User: The target is a response regulator receiver domain-containing protein from Mucilaginibacter, and the binder is a nanobody, numbered sequentially along its chain.

Target sequence: MCRLLIIDDNPIEHLILQRMIDSGNLFQHVSHSSDARVQIESLRENSSFNDKLPDLIFLDLHMPDFNGWEFLKHFKELIPLFNKTVDVYIVSSSIDPRDFSRSKNYPFVKSFVSKPFSKQTLNDTYLRYSAA

Starting nanobody: QVQLQQSGGGLVQAGGSLRLSCAASGRTSSIAIAGWFRQAPGKEREFVGGIIIDSGGTTYADSVRGRFTISRDDAKATVYLQMNSLKPEDTAVYYCATLDYYSMDQSSPRKLIWGQGTQVTVSS

Computed backbone of the complex, before any changes:
């Protein structure tokens, strides 16, 4: 069962995504955060407890103070501590192709999704992580 | 758990104002995000506006920006939607919703908690 963590400082993203999750009965275990730095510390603290780690992270790039790129940099250092695979989907309104290219430097980033997140994309993602 | 009770609403002429209330009870200190949605006849429930409880930061749908304002009264655990300059297209059932935040507990399931809905009818 996939554990999803959503990191975004904008309440609209959390409310809309959770509404789609609820209406489709997708992702039975979802956590929300508006603070990427707090999440890095939580992931480090829980690194040996698979049932406390997400399997998939939806990560916004554009957050004040500690942005998505800073998250990815610190997350890379945590990967060797994990006993399971933790994938990242970047979810961004950026139209800059350099952001997509930059994301390729992080092998654990499995997708770059343009906002707004569609019902179809969310369902396809759920099916991908449910089939494992 | 959190329970939501809505009040306000009713019939108003175009150009008028209404204030909707959404009062939370139960474990209200765990509420991180609150918001308003609306559903017009034959349409899907759509986002109206939201607030992050800690920071007070608000976001609104384009169709209501500048006319609707979200506020809160922490002592009453209540979130308000002030609706001004109402138009007939604002006619809908309005729902408040909350989302608990367990930033340090990633294993907890999350679901939106919904209020019961309040009819708003704007006549021309």
């Amino acid at each position: 069962m996939c554990r999803l963590l959503i990191i975004d400082d904008n309440p609209i993203e959390h409310l809309i995504l959770q509404r789609m999750i609820d209406s489709g009965n997708l992702f039975q275990h979802v956590s929300h955060s508006s603070d990427a730095r707090v999440q890095i510390e939580s992931l480090r603290e829980n690194s040996s407890f698979n049932d406390k780690l997400p399997d998939l992270i939806f990560l916004d790039l554009h957050m004040p103070d500690f942005n998505g790129w800073e998250f990815l940099k610190h997350f890379k250092e945590l990967i060797p501590l994990f006993n399971k695979t933790v994938d990242v989907y970047i979810v961004s309104s950026s139209i800059d192709p350099r952001d997509f290219s930059r994301s390729k430097n992080y092998p654990f980033v499995k997708s770059f999704v343009s906002k707004p997140f569609s019902k179809q994309t969310l369902n396809d993602t759920y099916l991908r992580y449910s089939a494992a | 758990q959190v329970q939501l009770q809505q009040s306000g609403g009713g019939l108003v002429q175009a150009g008028g104002s209404l204030r909707l209330s959404c009062a939370a009870s139960g474990r209200t200190s765990s509420i991180a995000i609150a918001g308003w949605f609306r559903q017009a006849p034959g349409k899907e429930r759509e986002f109206v506006g939201g607030i992050i409880i800690d920071s007070g930061g608000t976001t609104y749908a384009d169709s209501v920006r500048g006319r609707f304002t979200i506020s809160r009264d922490d002592a009453k655990a209540t979130v308000y939607l002030q609706m001004n300059s109402l138009k007939p297209e604002d006619t809908a059932v309005y729902y408040c919703a909350t989302l608990d935040y367990y930033s340090m507990d990633q294993s907890s399931p999350r679901k939106l908690i919904w209020g019961q809905g309040t009819q708003v009818t704007v006549s021309s």

Where does the nanobody sit?

Reply: It lies against the target helix that includes P11 through D22, the nearby strand around V30 to H32, and adjoining loops. All structures and binding effects discussed here are computed predictions, not measurements.

User: Each mutant is compared with the template, the best design so far. What does the nanobody edit L99T do?

Reply: L99, in CDR3, rests against the target's H14 and H32. With threonine, predicted affinity is much lower. The model finds no reliable pose, probably because a small polar side chain cannot replace leucine's hydrophobic surface between the histidines.

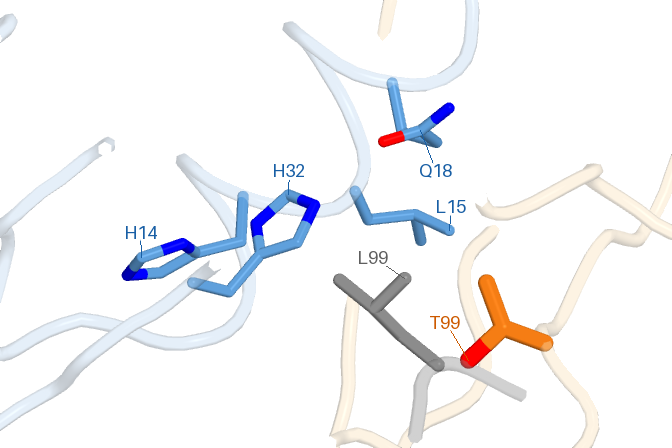
L99T with target H14, L15, Q18 and H32, the old side chain in gray, the new in orange and target residues in blue. These views use one predicted model apiece and draw its polar contacts as dashes; the text follows the consensus of the predictions, so the two can differ.

User: And L112T?

Reply: L112, also in CDR3, lies against the target's Q18 and R19, and makes a backbone hydrogen bond with D22. The mutant is far less likely to bind, by the model. Its placement is uncertain. Threonine may be too short for that packing, and its branch near the backbone could disturb the hydrogen bond.

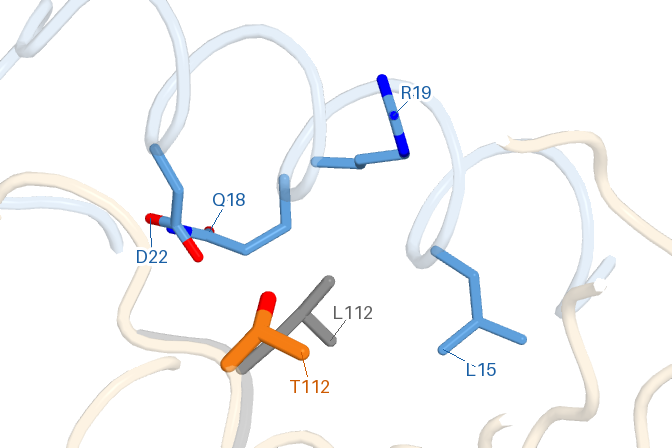
L112T laid onto the template's pose, with target L15, Q18, R19 and D22.

User: What about R110L?

Reply: R110 in CDR3 contacts target V30 and has a backbone hydrogen bond with Q18. Predicted binding is reduced. Leucine touches target H32 instead, which apparently does not compensate for the lost contacts.

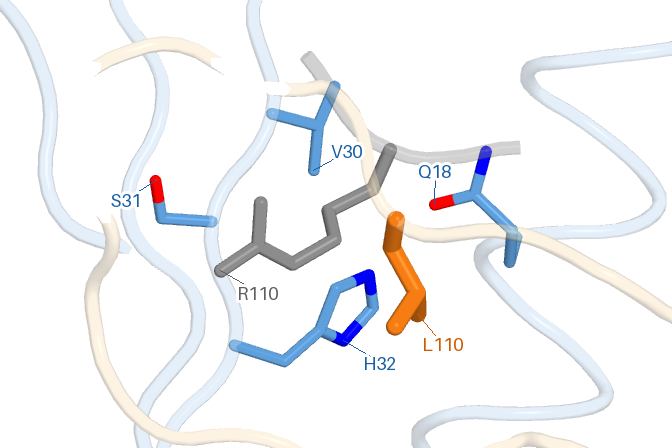
R110L with target Q18, V30, S31 and H32.

User: How does G57R fare?

Reply: G57, in CDR2, has no consistent contact with the target. The modelled interface improves greatly, and this mutant becomes the template. Arginine reaches the target's D9 and N10 and forms a salt bridge with D9. The gain likely comes from pairing a long, positive side chain with an acidic group beyond glycine's reach.

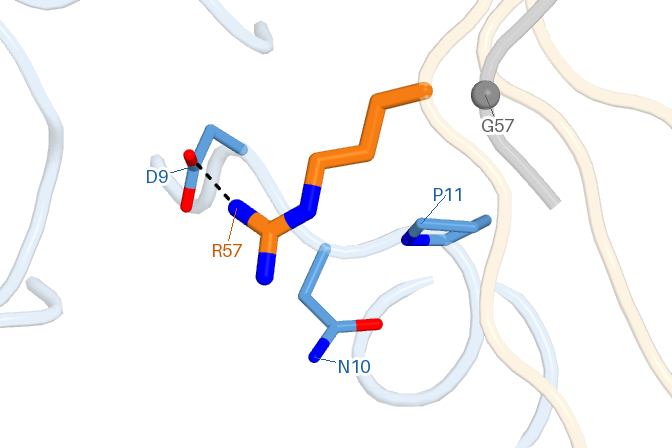
G57R with target D9, N10 and P11.

User: What happens with L99I?

Reply: In the current template, L99 touches target H14, Q18 and H32. Isoleucine is superior by the score, so the edit joins G57R in the template. I99 keeps the histidine contacts, and the nanobody's M104 gains one with H32. Meanwhile its F47 loses target L15 and I16, and its Y102 loses S31. This exchange does not clearly explain the gain, but isoleucine may offer a better shape at the same size and hydrophobicity.

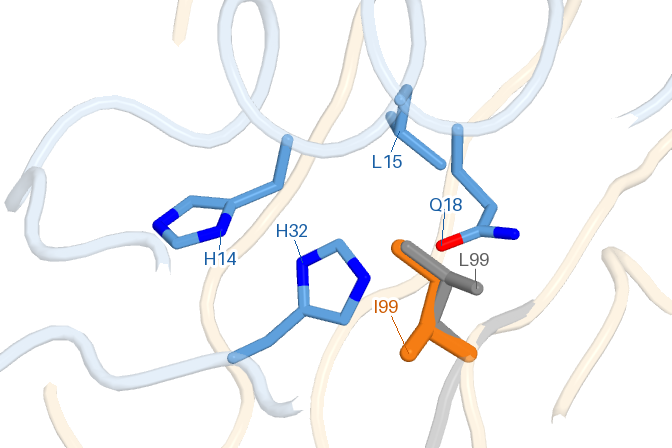
L99I with target H14, L15, Q18 and H32.

User: What does M104N do?

Reply: M104, in CDR3, sits against the target's H32 and S33. Predicted binding is essentially unchanged, and the template keeps methionine. Asparagine only grazes target K52, which suggests that methionine's packing here contributes little.

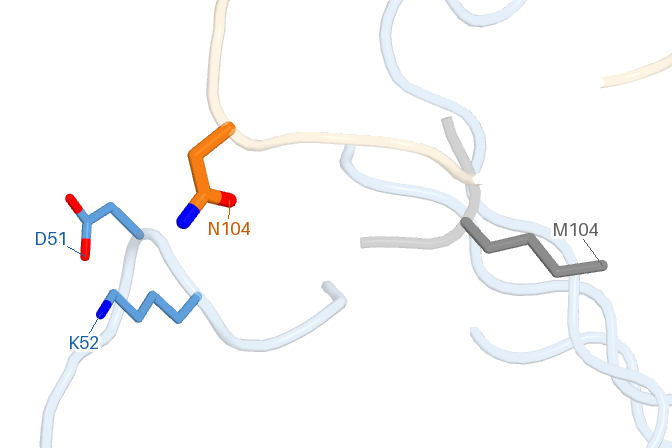
M104N with target D51 and K52, the template laid onto the mutant's pose.

User: And the nanobody's I33L?

Reply: I33, in CDR1, contacts target P11, H14 and L15. The modelled interface deteriorates sharply. Leucine keeps H14 and L15 but loses P11, and the pose shifts, with the nanobody's I99 now touching Q18. Since these side chains are isomers, the position appears to depend on shape as well as hydrophobicity.

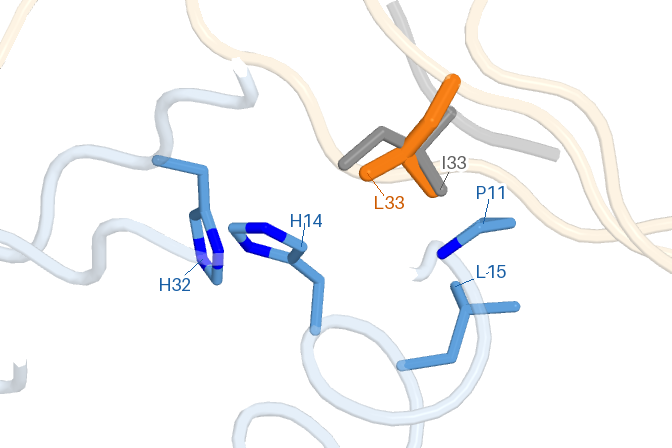
I33L with target P11, H14, L15 and H32.

User: How about I99W?

Reply: I99 lies against the target's H14 and H32. Tryptophan is far inferior by the score. No dependable pose emerges, plausibly because the ring system is too bulky. Together with the threonine result, this points to a space suited to a medium aliphatic side chain.

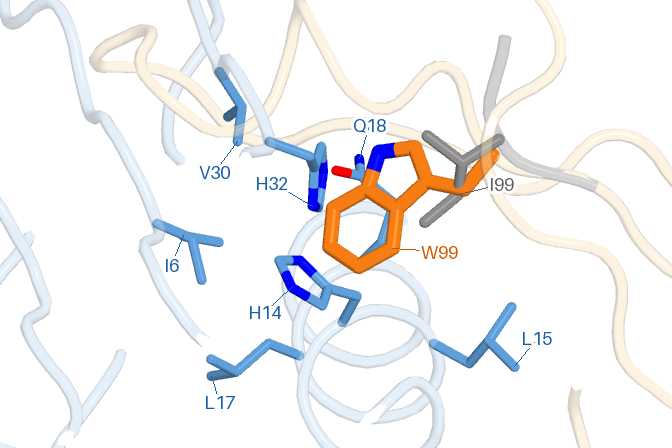
I99W laid onto the template's pose, with target residues including H14, L15, Q18 and H32.

User: What is the result of R57G?

Reply: R57 rests on target D9 and forms a salt bridge with it. With glycine restored, predicted affinity is lower, so arginine stays. Glycine merely brushes target P11. The reversal supports the inference that the D9 interaction is what makes arginine useful.

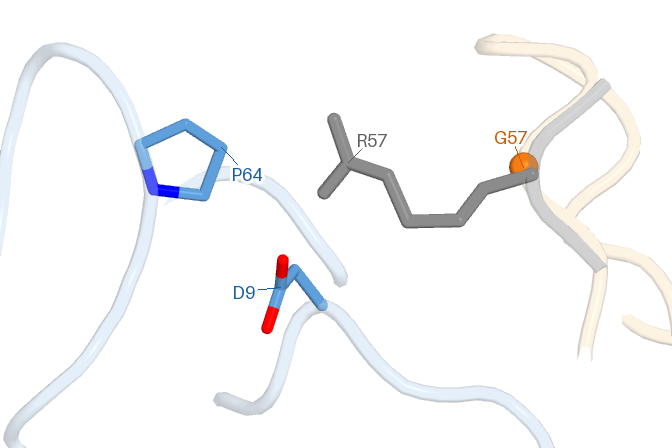
R57G with target D9 and P64.

User: And A34M in the nanobody?

Reply: A34, in CDR1, makes only faint contact with target L15. Predicted binding is strongly reduced. Methionine's contact with L15 is just as faint, while the nanobody's I99 gains Q18 and its M104 loses H32. These changes hardly explain the size of the drop. The larger side chain may crowd the nanobody's own structure.

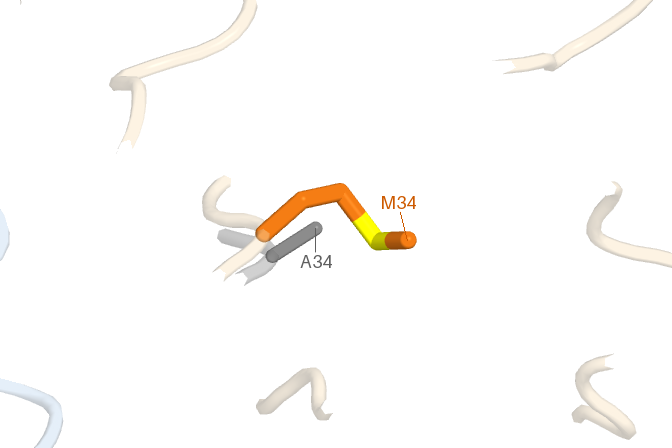
A34M, with no target residue close enough to be drawn.

User: What does I33R give?

Reply: It replaces the isoleucine that meets target P11, H14 and L15. By the model, the mutant is much less likely to bind. It has no trustworthy pose. A long, charged side chain probably fits poorly on this largely nonpolar patch, where even leucine's altered shape is disfavored.

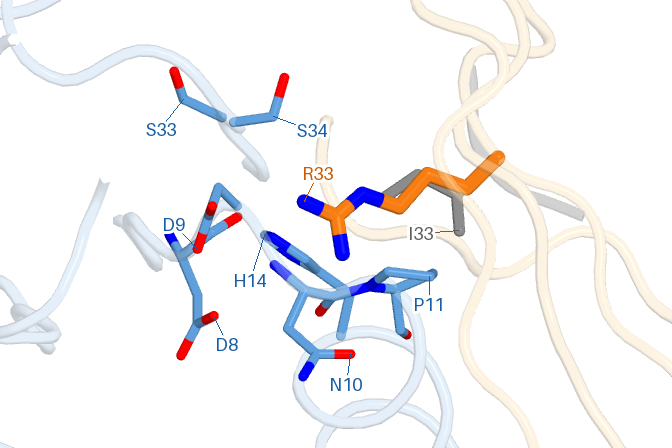
I33R laid onto the template's pose, with target residues including D9, N10, P11 and H14.

User: What about K111N?

Reply: K111, in CDR3, touches target D22. Predicted affinity stays about level, and the template is kept. Asparagine also touches D22, so lysine's charge seems dispensable. Elsewhere, the nanobody's F47 gains target L15, I99 gains Q18, and M104 trades its H32 contact for a backbone hydrogen bond with R3.

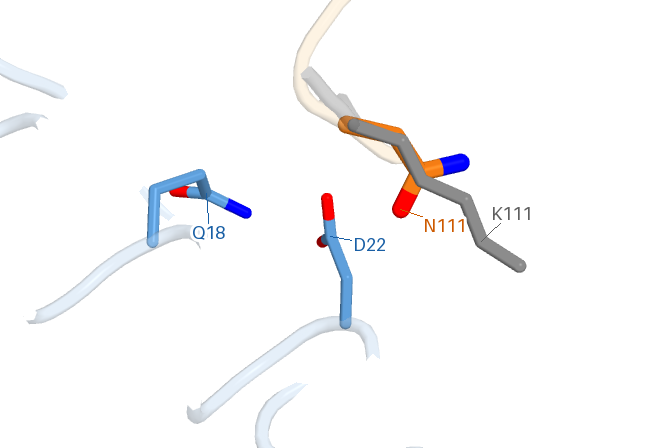
K111N with target Q18 and D22.

User: How does L112P compare?

Reply: L112 supplies packing against target Q18 and R19 and the backbone hydrogen bond with D22. With proline, the modelled interface deteriorates severely. As with threonine, the model cannot settle on a pose. Proline lacks leucine's reach, has no backbone NH to donate and restricts the chain, so both packing and hydrogen bonding could suffer.

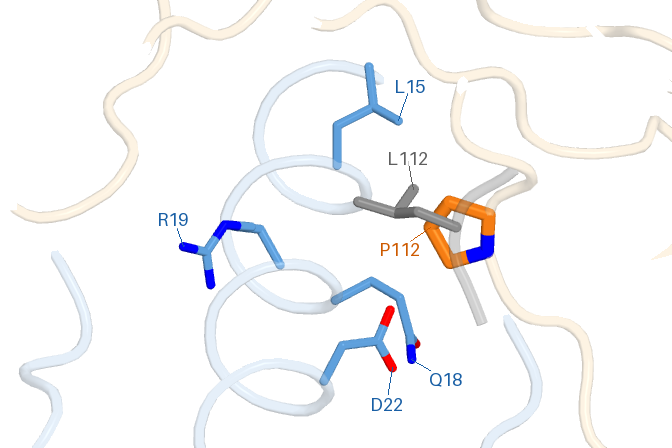
L112P with target L15, Q18, R19 and D22.

User: And K111I?

Reply: The template's K111 lies against target D22. Predicted affinity is far lower with isoleucine. The nanobody adopts a different pose, in which I111 has no lasting target contact. Because asparagine is tolerated, lost charge is an unlikely cause. A hydrophobic side chain branched near the backbone may suit neither the loop's shape nor its acidic neighbor.

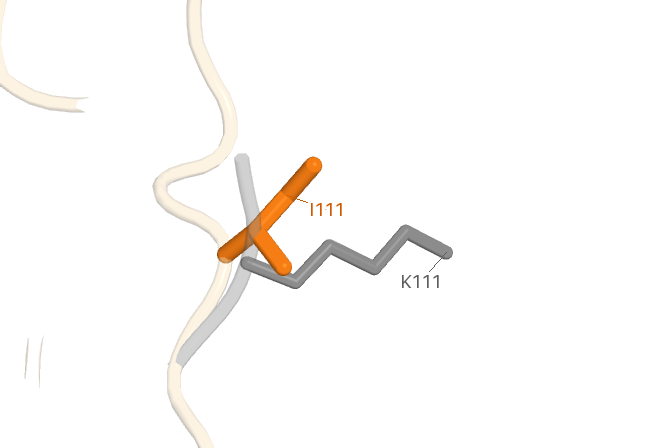
K111I with the template laid onto the mutant's pose and no target residue close enough to be drawn.

User: What happens with K111G?

Reply: This edit removes the side chain that touches target D22. Predicted binding is improved, and the mutant becomes the template. Glycine only skims target Q18 and D22. The nanobody's I99 gains Q18, its M104 exchanges H32 for K52 and P54, and its R110 loses the backbone hydrogen bond with Q18. Glycine may give CDR3 freedom to settle differently, which would fit the neutral asparagine and the disfavored, more restrictive isoleucine.

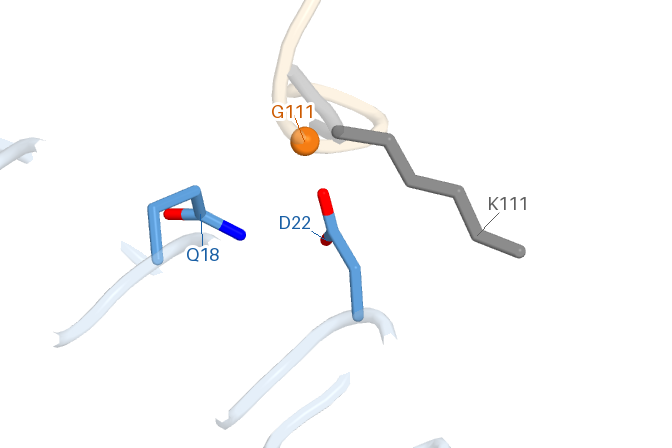
K111G with target Q18 and D22.

User: What about G35N?

Reply: The nanobody's G35, in CDR1, is in marginal contact with target L15. The mutant is markedly inferior by the score. No pose is predicted with confidence. There may be no room for asparagine where L15 approaches the nanobody's backbone.

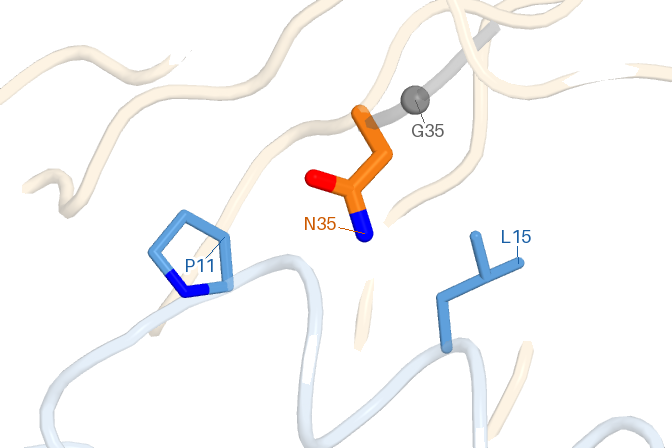
G35N with target P11 and L15.

User: Which design is best overall?

Reply: It is G57R+L99I+K111G, which is far superior to the start by the score and has a confidently predicted interface.

Final nanobody: QVQLQQSGGGLVQAGGSLRLSCAASGRTSSIAIAGWFRQAPGKEREFVGGIIIDSGRTTYADSVRGRFTISRDDAKATVYLQMNSLKPEDTAVYYCATIDYYSMDQSSPRGLIWGQGTQVTVSS

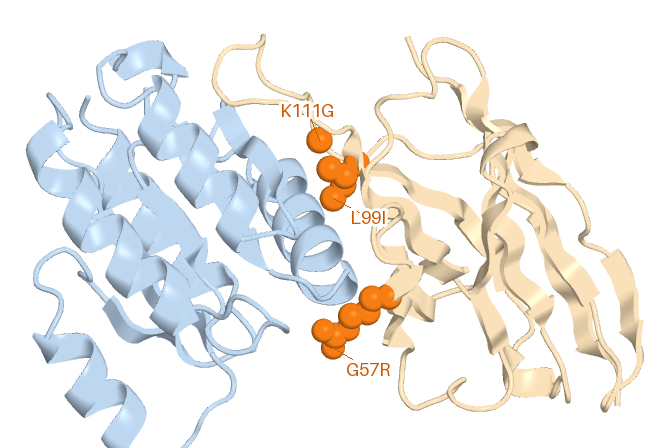
The whole final complex, with the target in pale blue, the nanobody in pale orange and side chains that differ from the start as orange spheres.

User: What does this target want from a binder?

Reply: The predictions favor closely fitted hydrophobic side chains along the target helix. Isoleucine is preferred at binder position 33, against target P11, H14 and L15, and at 99, against H14, L15, Q18 and H32. Leucine at 112 covers target Q18 and R19 and preserves the backbone hydrogen bond with D22. The framework's F37 and F47 add packing on target L15 and I16, though no edit tests them.

At the edge, the predictions favor arginine at binder position 57 for a salt bridge with target D9, beside the untested hydrogen bond from binder T59 to N10. They also favor glycine at 111 and small residues at 34 and 35, while 104 accepts methionine or asparagine. Arginine is preferred to leucine at 110, although its early contacts do not persist in the final model.

The changes to avoid, by the model, are added bulk at 34 or 35, leucine or arginine at 33, a small polar or large aromatic residue at 99, isoleucine at 111, and threonine or proline at 112.